# Side-chain changes in a minibinder against a DUF3168 domain-containing protein

The starting design was a 70-residue minibinder that met its target, a DUF3168 domain-containing protein, with two helices. No experiment stands behind these structures or binding outcomes; all are computed predictions.

Target sequence: MSNNPYNEIFQTIIELSQKQGYDTFDYLPDENQSYPFVFVGNQQNTDIPTKDRTLGTTHIQIDVYAEFNYRSEVADIIDDLQTAIASNDTTEHFKYRVTDTSSQMIPDRTTEIALWHGILEMDVRYL

Starting design: HPRSAAEIRDERALFSIGFQMRFRQWQARRLRRKLRKDPGNGDIERKIAAVEEAYDRYLAEYREVAARLA

Predicted starting complex, target first:
Amino acid sequence: MSNNPYNEIFQTIIELSQKQGYDTFDYLPDENQSYPFVFVGNQQNTDIPTKDRTLGTTHIQIDVYAEFNYRSEVADIIDDLQTAIASNDTTEHFKYRVTDTSSQMIPDRTTEIALWHGILEMDVRYL
Amino acid sequence: HPRSAAEIRDERALFSIGFQMRFRQWQARRLRRKLRKDPGNGDIERKIAAVEEAYDRYLAEYREVAARLA
Repeated sequence: MSNNPYNEIFQTIIELSQKQGYDTFDYLPDENQSYPFVFVGNQQNTDIPTKDRTLGTTHIQIDVYAEFNYRSEVADIIDDLQTAIASNDTTEHFKYRVTDTSSQMIPDRTTEIALWHGILEMDVRYL
Repeated sequence: HPRSAAEIRDERALFSIGFQMRFRQWQARRLRRKLRKDPGNGDIERKIAAVEEAYDRYLAEYREVAARLA
């Protein structure tokens, strides 16, 4: 069974989020799921051939949703995840490095009871 | 050389818009569950309509981006 660095990075991010105590999903949960929750599912991979072996970068988007009166909780979750993922440097078989991060918090006004939608985007290179 | 920077941005946009469409469907299902427990609640009905309008806006955006990639 071959090792896939992108899958391992993806899975490691989910495990780190769960370790922080957050309800974390790679699919939309059951409609009864309470806020807050973390979604990790949008991933785009780019292989980088070298003369020795293939390297690569994965772009991962992490979505955090909370009810509108809990903005600070979303901010805390984003900070915790950014720190935990950047401080960790390994998956089961690969070393990695976070090469870029960005985050934003967007009010989601689809309903009269608005949500805060936090977005953490990371570029991660495996070594 | 496979993809340009513009194509990469549009592909990421399609993923993001697609997720927003699925999320609005999820929100609508959740609200319909609440409405079944509180039939005739006009507040819940208005929220469902707003969610469905958001879905339609994302669908239009999805089609626009997809057309650029075609």

Helix 1 lay across the target's strands and adjoining loops. At one end, binder E11, R12 and F15 met the patch formed by target N42, Q44 and H59. In the middle, binder F19, Q20 and F23 gathered around target Y65, and binder R24 formed a salt bridge with target D108. Further along, binder W26, R29, R30 and R33 engaged the target loop spanning L28 to Y35. Helix 2 rested its K47 and V51 against target T110 to I113.

## 1. E11R and R24H

Modelled with the target, the candidate carrying E11R and R24H appeared to be a much stronger binder. On helix 1, E11 had hydrogen-bonded to target Q44, which arginine only grazed. H24 gave up the salt bridge to target D108 but kept a hydrogen bond and packing with target T110.

New hydrogen bonds joined binder S16 to target Q61 and binder Q27 to target Y35. The shorter histidine may have let the helix settle differently, although neither change was tested alone. This candidate became the parent sequence.

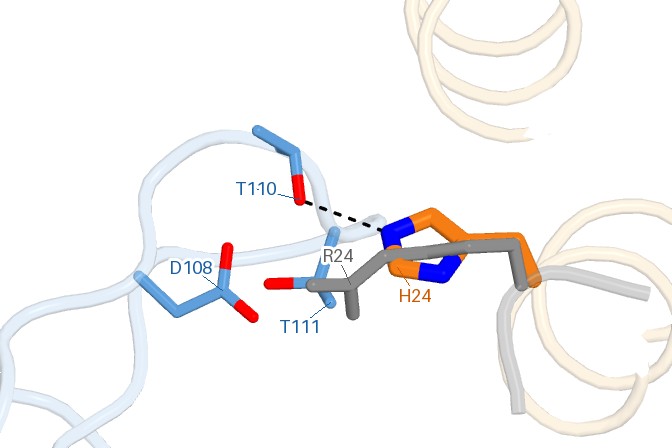
Close-up of R24H with target D108, T110 and T111, showing the old side chain in gray, the new one in orange and target residues in blue. Only one of the repeated predictions is pictured each time, with dashes for its possible hydrogen bonds; the text follows the consensus of the predictions, so the two can differ.

## 2. R12P and A54L

R12P with A54L was flagged for a large predicted loss of affinity. R12 had packed against target Q44 and H59, whereas proline kept only Q44. On helix 2, leucine touched target T110 as alanine had. Binder S16 and Q20 lost their hydrogen bonds to target Q61 and Y65. Proline lacks a backbone hydrogen-bond donor and may have distorted helix 1, but leucine could have contributed. Both were dropped.

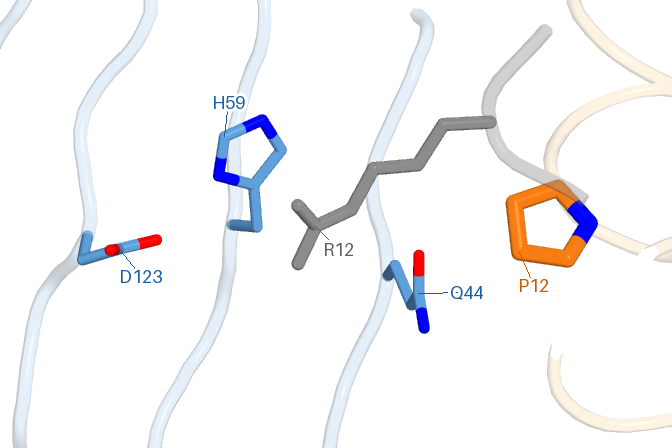
R12P with target Q44, H59 and D123.

## 3. Q27S and V51N

The binder carrying Q27S and V51N fell far short of the parent sequence in predicted binding. Q27 had hydrogen-bonded to target Y35 and the E112 backbone, linking two loops. Serine, presumably too short for either, only brushed target T110 and T111. On helix 2, N51 exchanged valine's packing against target T111 for hydrogen bonds and packing with T110. Binder Q20 also lost its bond to target Y65. Neither change was kept.

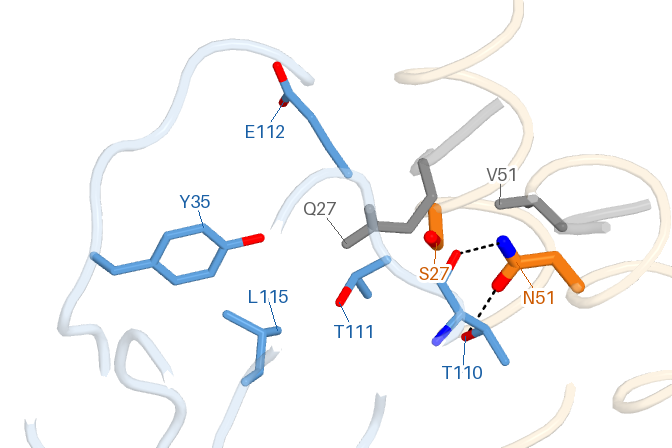
Q27S and V51N with target Y35, T110, T111 and E112.

## 4. F15G

With F15G, the modelled grip on the target tightened. The helix 1 phenylalanine had lain against target G41 and N42, while glycine scarcely reached N42. Binder F19 gained packing with target D63, though binder F23 and R33 lost contacts with target L28 and N32, respectively. Glycine usually costs a helix stability, so removing the ring may have compensated by easing the fit against the strand. F15G entered the parent sequence.

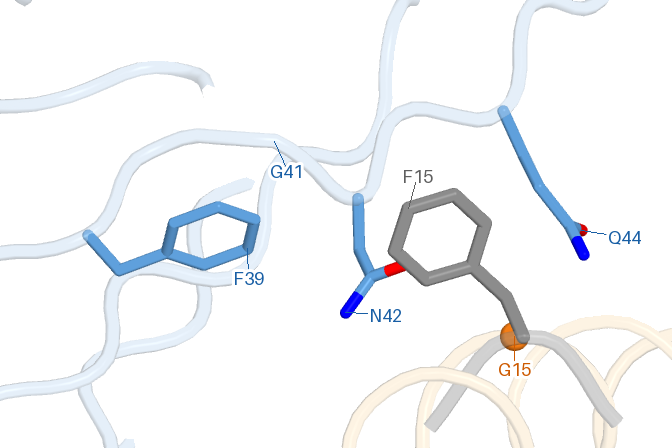
F15G with target F39, G41, N42 and Q44.

## 5. Q27N

Following Q27N, computed binding was severely impaired. Glutamine had contacted target Y35, T111 and the E112 backbone, but the new candidate could not be placed reliably. Asparagine carries the same amide on a chain one carbon shorter, yet there were no dependable contacts to explain the result. The parent sequence stood.

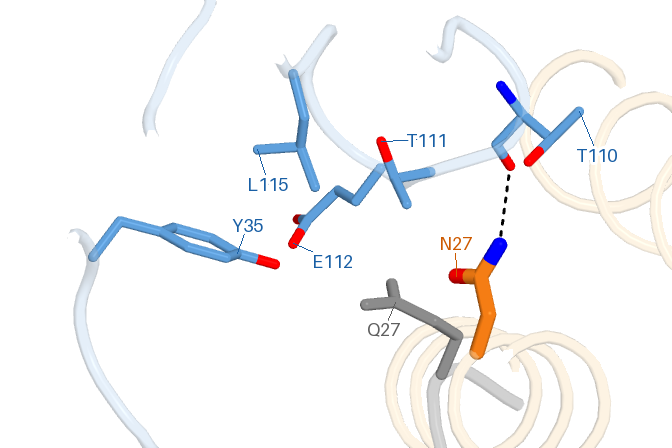
Q27N with target Y35, T110, T111 and E112.

## 6. Y58H

The Y58H candidate looked like a much weaker binder in the model. Neither side chain at this helix 2 position held a steady contact with the target, although binder F23 lost its packing against target T111. Direct contacts did not account for the drop; tyrosine may have supported the binder's own fold. Y58 was retained.

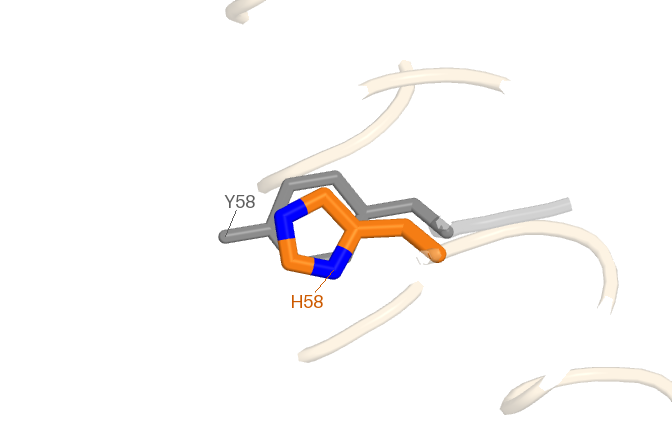
Y58H, with no target residue close enough to be drawn.

## 7. Q27N and A50I

Q27N with A50I registered a predicted affinity gain. N27 lost glutamine's hydrogen bond to target Y35, but packed against target T111 and E112 and still bonded to the E112 backbone. On helix 2, A50 had skimmed target T110, and isoleucine merely skimmed R109 and T110. Binder R12 and the G15 backbone gained hydrogen bonds to target Q44 and N42, and binder R22 reached target Y27.

Since Q27N alone had fared badly in the same parent sequence, A50I made the difference. Its faint contacts did not explain why, though it may have steadied the two helices. Both changes were carried forward.

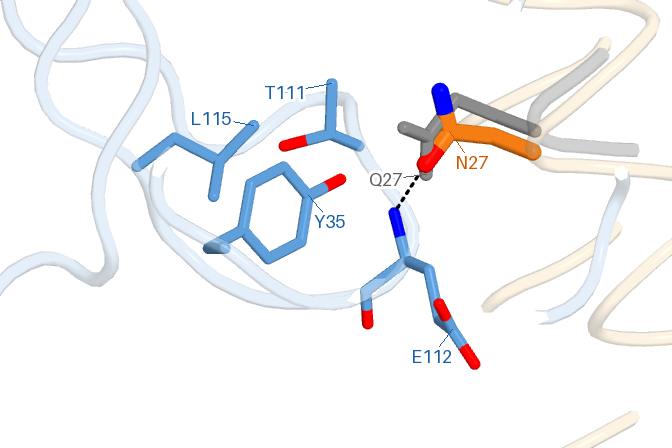
Q27N with target Y35, T111, E112 and L115.

## 8. A54R

The binder with A54R was predicted to bind far less well than the parent sequence. Alanine had sat against target T110, and with arginine no trustworthy binding arrangement emerged. A long, positive side chain may have been unwelcome beside a target loop that already carried R109. The change was discarded.

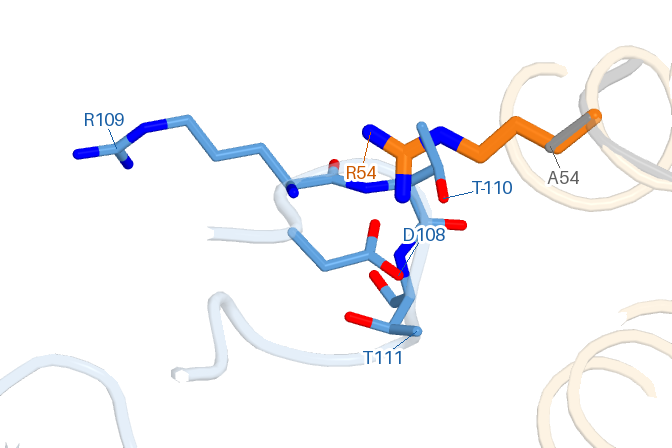
A54R, laid onto the parent sequence's pose, with target D108, R109, T110 and T111.

## 9. F23Y and I50V

The predicted grip loosened sharply with F23Y and I50V. F23 had nestled among target F37, Y65, T111 and L115, while I50 hardly met the target. The candidate's placement was uncertain. A hydroxyl could have been costly in that largely nonpolar pocket, or valine could have removed support that isoleucine supplied. Neither was adopted.

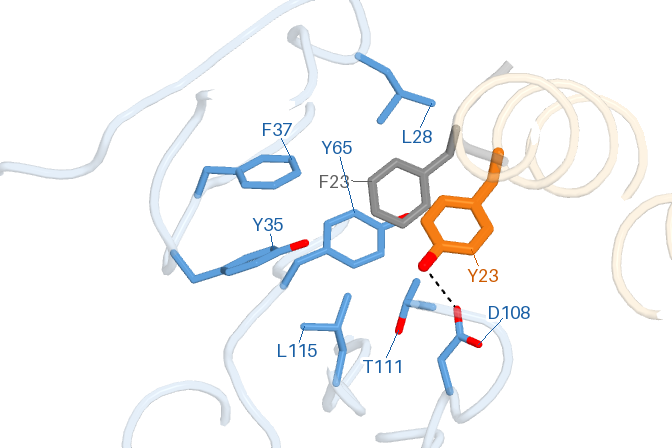
F23Y with target F37, Y65, T111 and L115.

## 10. N27R and I50M

After N27R and I50M, the complex showed much poorer computed binding. Arginine formed a salt bridge with target D108 but abandoned asparagine's contacts with target T111 and E112. Methionine went beyond isoleucine's glancing contact to pack against target T111. Binder R12, R22 and F23 lost contacts with target Q44, Y27 and F37, respectively. The new interactions apparently did not repay these losses, and the parent sequence stood.

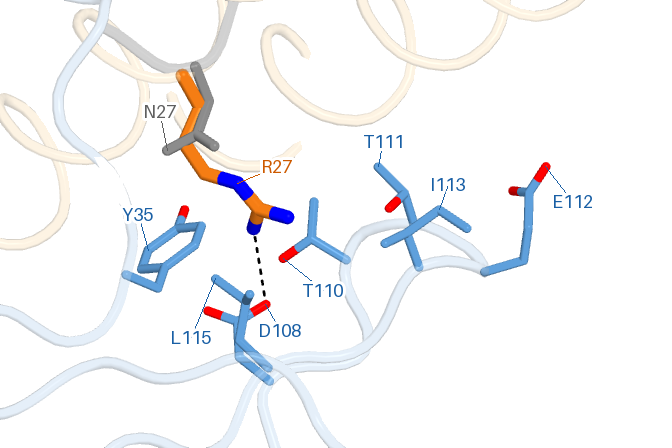
N27R with target D108, T111 and E112.

## 11. I50V and V51W

In the model, the candidate with I50V and V51W seemed a far weaker binder. V51 had rested on target T111, with I50 at the edge of the same loop; their replacements had no reliable position. Tryptophan may have crowded the loop, although its effect could not be separated from that of I50V. Both were dropped.

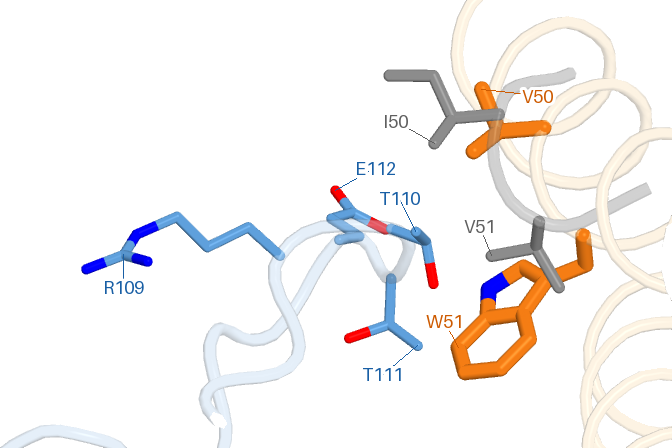
V51W and I50V with target R109, T110, T111 and E112.

## 12. R22E and A54Q

R22E with A54Q came out as roughly neutral for predicted affinity. On helix 1, R22 had lain against target Y27 and L28, whereas glutamate only grazed L28. Glutamine preserved alanine's packing with target T110, suggesting that position 54 had room for a longer neutral side chain. The parent sequence was left unchanged.

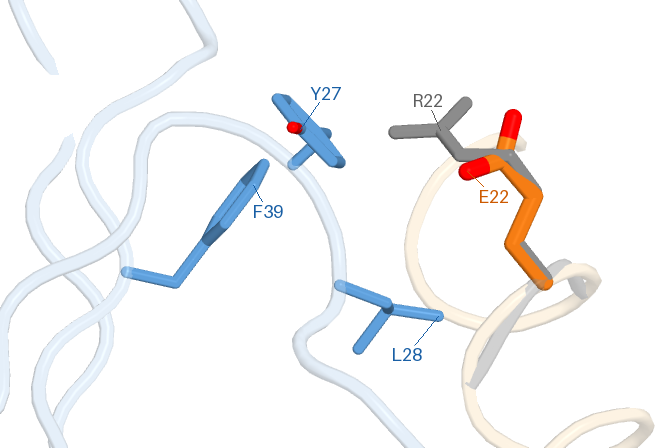
R22E with target Y27, L28 and F39.

## 13. N27V and R33K

The binder carrying N27V and R33K underperformed the parent sequence in computed binding. Valine still packed against target T111 and E112 but could not make asparagine's hydrogen bond to the target backbone. Lysine kept the positive charge yet lost arginine's salt bridge to target E31 and hydrogen bond to N32. Binder W26 and R29 also lost contact with target E31. Weaker attachment to either loop could have been responsible, and neither change was kept.

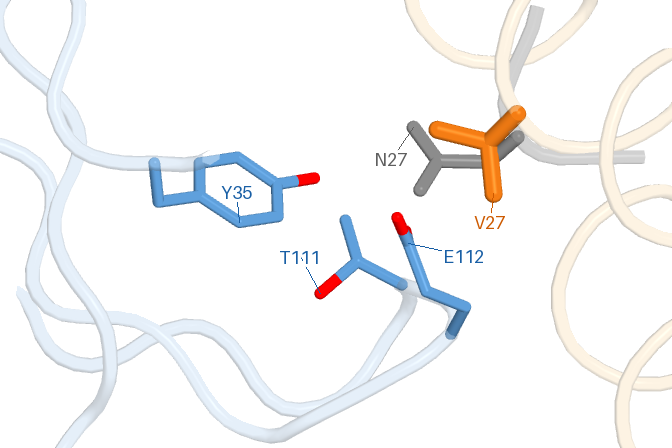
N27V with target Y35, T111 and E112.

## 14. F19R

F19R greatly loosened the expected grip on the target. Phenylalanine had packed against target F39 and Y65, and the arginine candidate found no convincing placement. A flexible, charged side chain was probably a poor substitute for a nonpolar ring on this aromatic surface. F19 stayed.

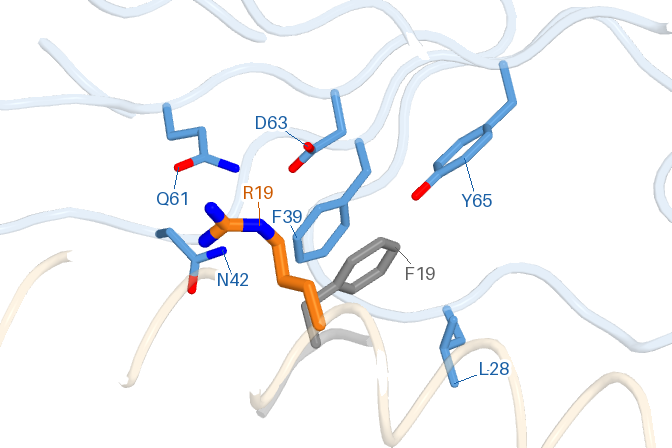
F19R, laid onto the parent sequence's pose, with target L28, F39, D63 and Y65.

## 15. R12Q

Following R12Q, predicted binding was essentially unchanged. Arginine had hydrogen-bonded to target Q44, packed against H59 and formed a salt bridge with D123. Glutamine simply packed against target Q44 and H59, and the binder's G15 backbone lost its bond to target N42. The charge therefore seemed dispensable, but the parent sequence kept R12.

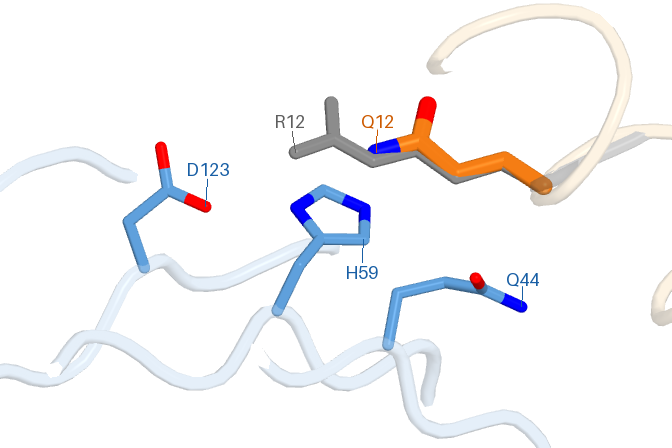
R12Q with target Q44, H59 and D123.

## 16. F19L and Q20E

Modelled in complex, the candidate with F19L and Q20E appeared to bind much more weakly. Leucine kept target F39 and reached L28 and D63, but lost phenylalanine's packing against Y65. Glutamate hydrogen-bonded to target H117 in place of Y65. Both positions thus let go of the same tyrosine, a plausible cause that could not be assigned to either alone. Both changes were discarded.

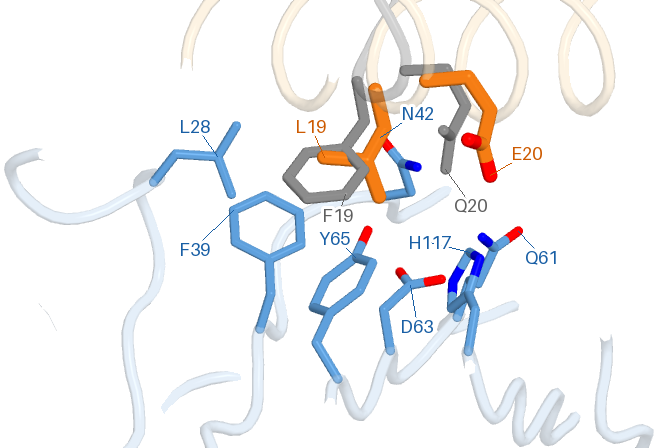
F19L and Q20E with target L28, F39, D63, Y65 and H117.

## 17. R11Q and R33Y

R11Q with R33Y was flagged as making little difference to predicted affinity. Glutamine hydrogen-bonded to target Q44, which R11 had only brushed. Tyrosine lost R33's bonds to target E31 and N32 and found no lasting partner. Binder R3 and I8 gained hydrogen bonds along target Q44 to T46, so gains at one end of the interface may have offset losses at the other. The parent sequence stood.

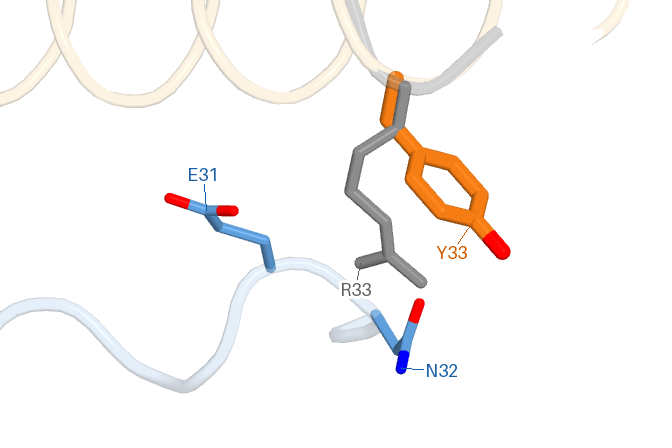
R33Y with target E31 and N32.

## 18. H24F and R33G

The binder with H24F and R33G trailed the parent sequence by a wide margin in predicted binding. H24 had hydrogen-bonded to both the side chain and backbone of target T110, and R33 had held target E31 and N32. No dependable arrangement replaced these contacts. Phenylalanine cannot make histidine's hydrogen bonds and glycine can weaken a helix, so either might have mattered. Neither was carried forward.

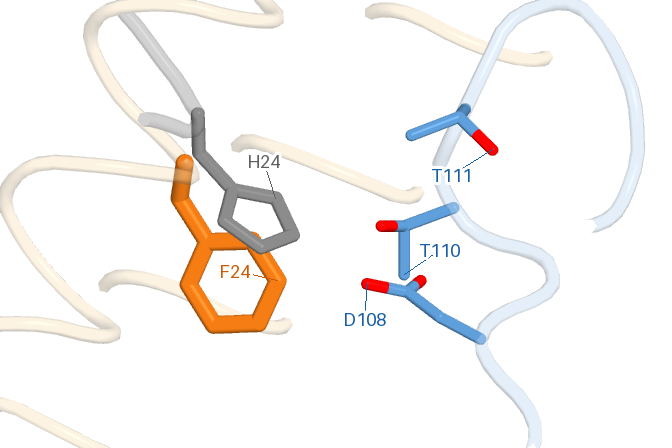
H24F with target D108, T110 and T111.

## 19. F19Y and A54G

With F19Y and A54G, the computed grip slackened markedly. F19 had touched target F39 and Y65, and A54 target T110, but the new contacts could not be established. The added hydroxyl may have fitted poorly against the strands, or glycine may have destabilized helix 2. Both were dropped.

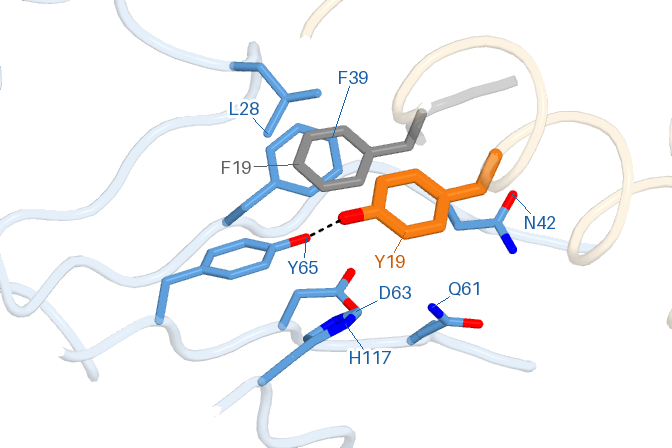
F19Y with target F39, Q61, D63 and Y65.

## The resulting design

Candidate 7 was the best overall. It carried E11R, F15G, R24H, Q27N and A50I, had a confidently modelled interface, and was predicted to bind far better than the starting design.

Final sequence: HPRSAAEIRDRRALGSIGFQMRFHQWNARRLRRKLRKDPGNGDIERKIAIVEEAYDRYLAEYREVAARLA

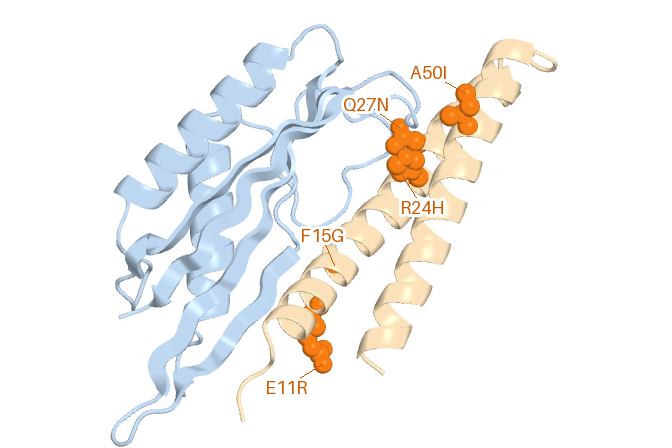
The whole final complex, with the target in pale blue, the binder in pale orange and side chains that differ from the start as orange spheres.

## What this target wants from a binder

The predictions favored a nonpolar aromatic centre on helix 1, with binder F19 and F23 covering target F37, F39, Y65 and L115, and binder Q20 hydrogen-bonding to target Y65. Beside this centre, glycine was preferred to phenylalanine at binder position 15.

At the target's T110 to E112 loop, they favored compact hydrogen-bonding side chains: binder H24 and N27, the latter only when accompanied by I50. Helix 2 did best with V51 and Y58 retained, and with alanine, or possibly glutamine, at 54. Binder W26, R29 and R30 held the target loop around E31, although they were never varied. Binder positions 11, 12, 22 and 33 tolerated some substitutions, mostly tested in pairs.

The predictions argued directly against arginine at binder position 19 or 54 and histidine at 58. Paired changes also cautioned against proline or further glycines in the helices, tyrosine at 19 or 23, phenylalanine at 24, serine, valine or arginine at 27, and tryptophan at 51.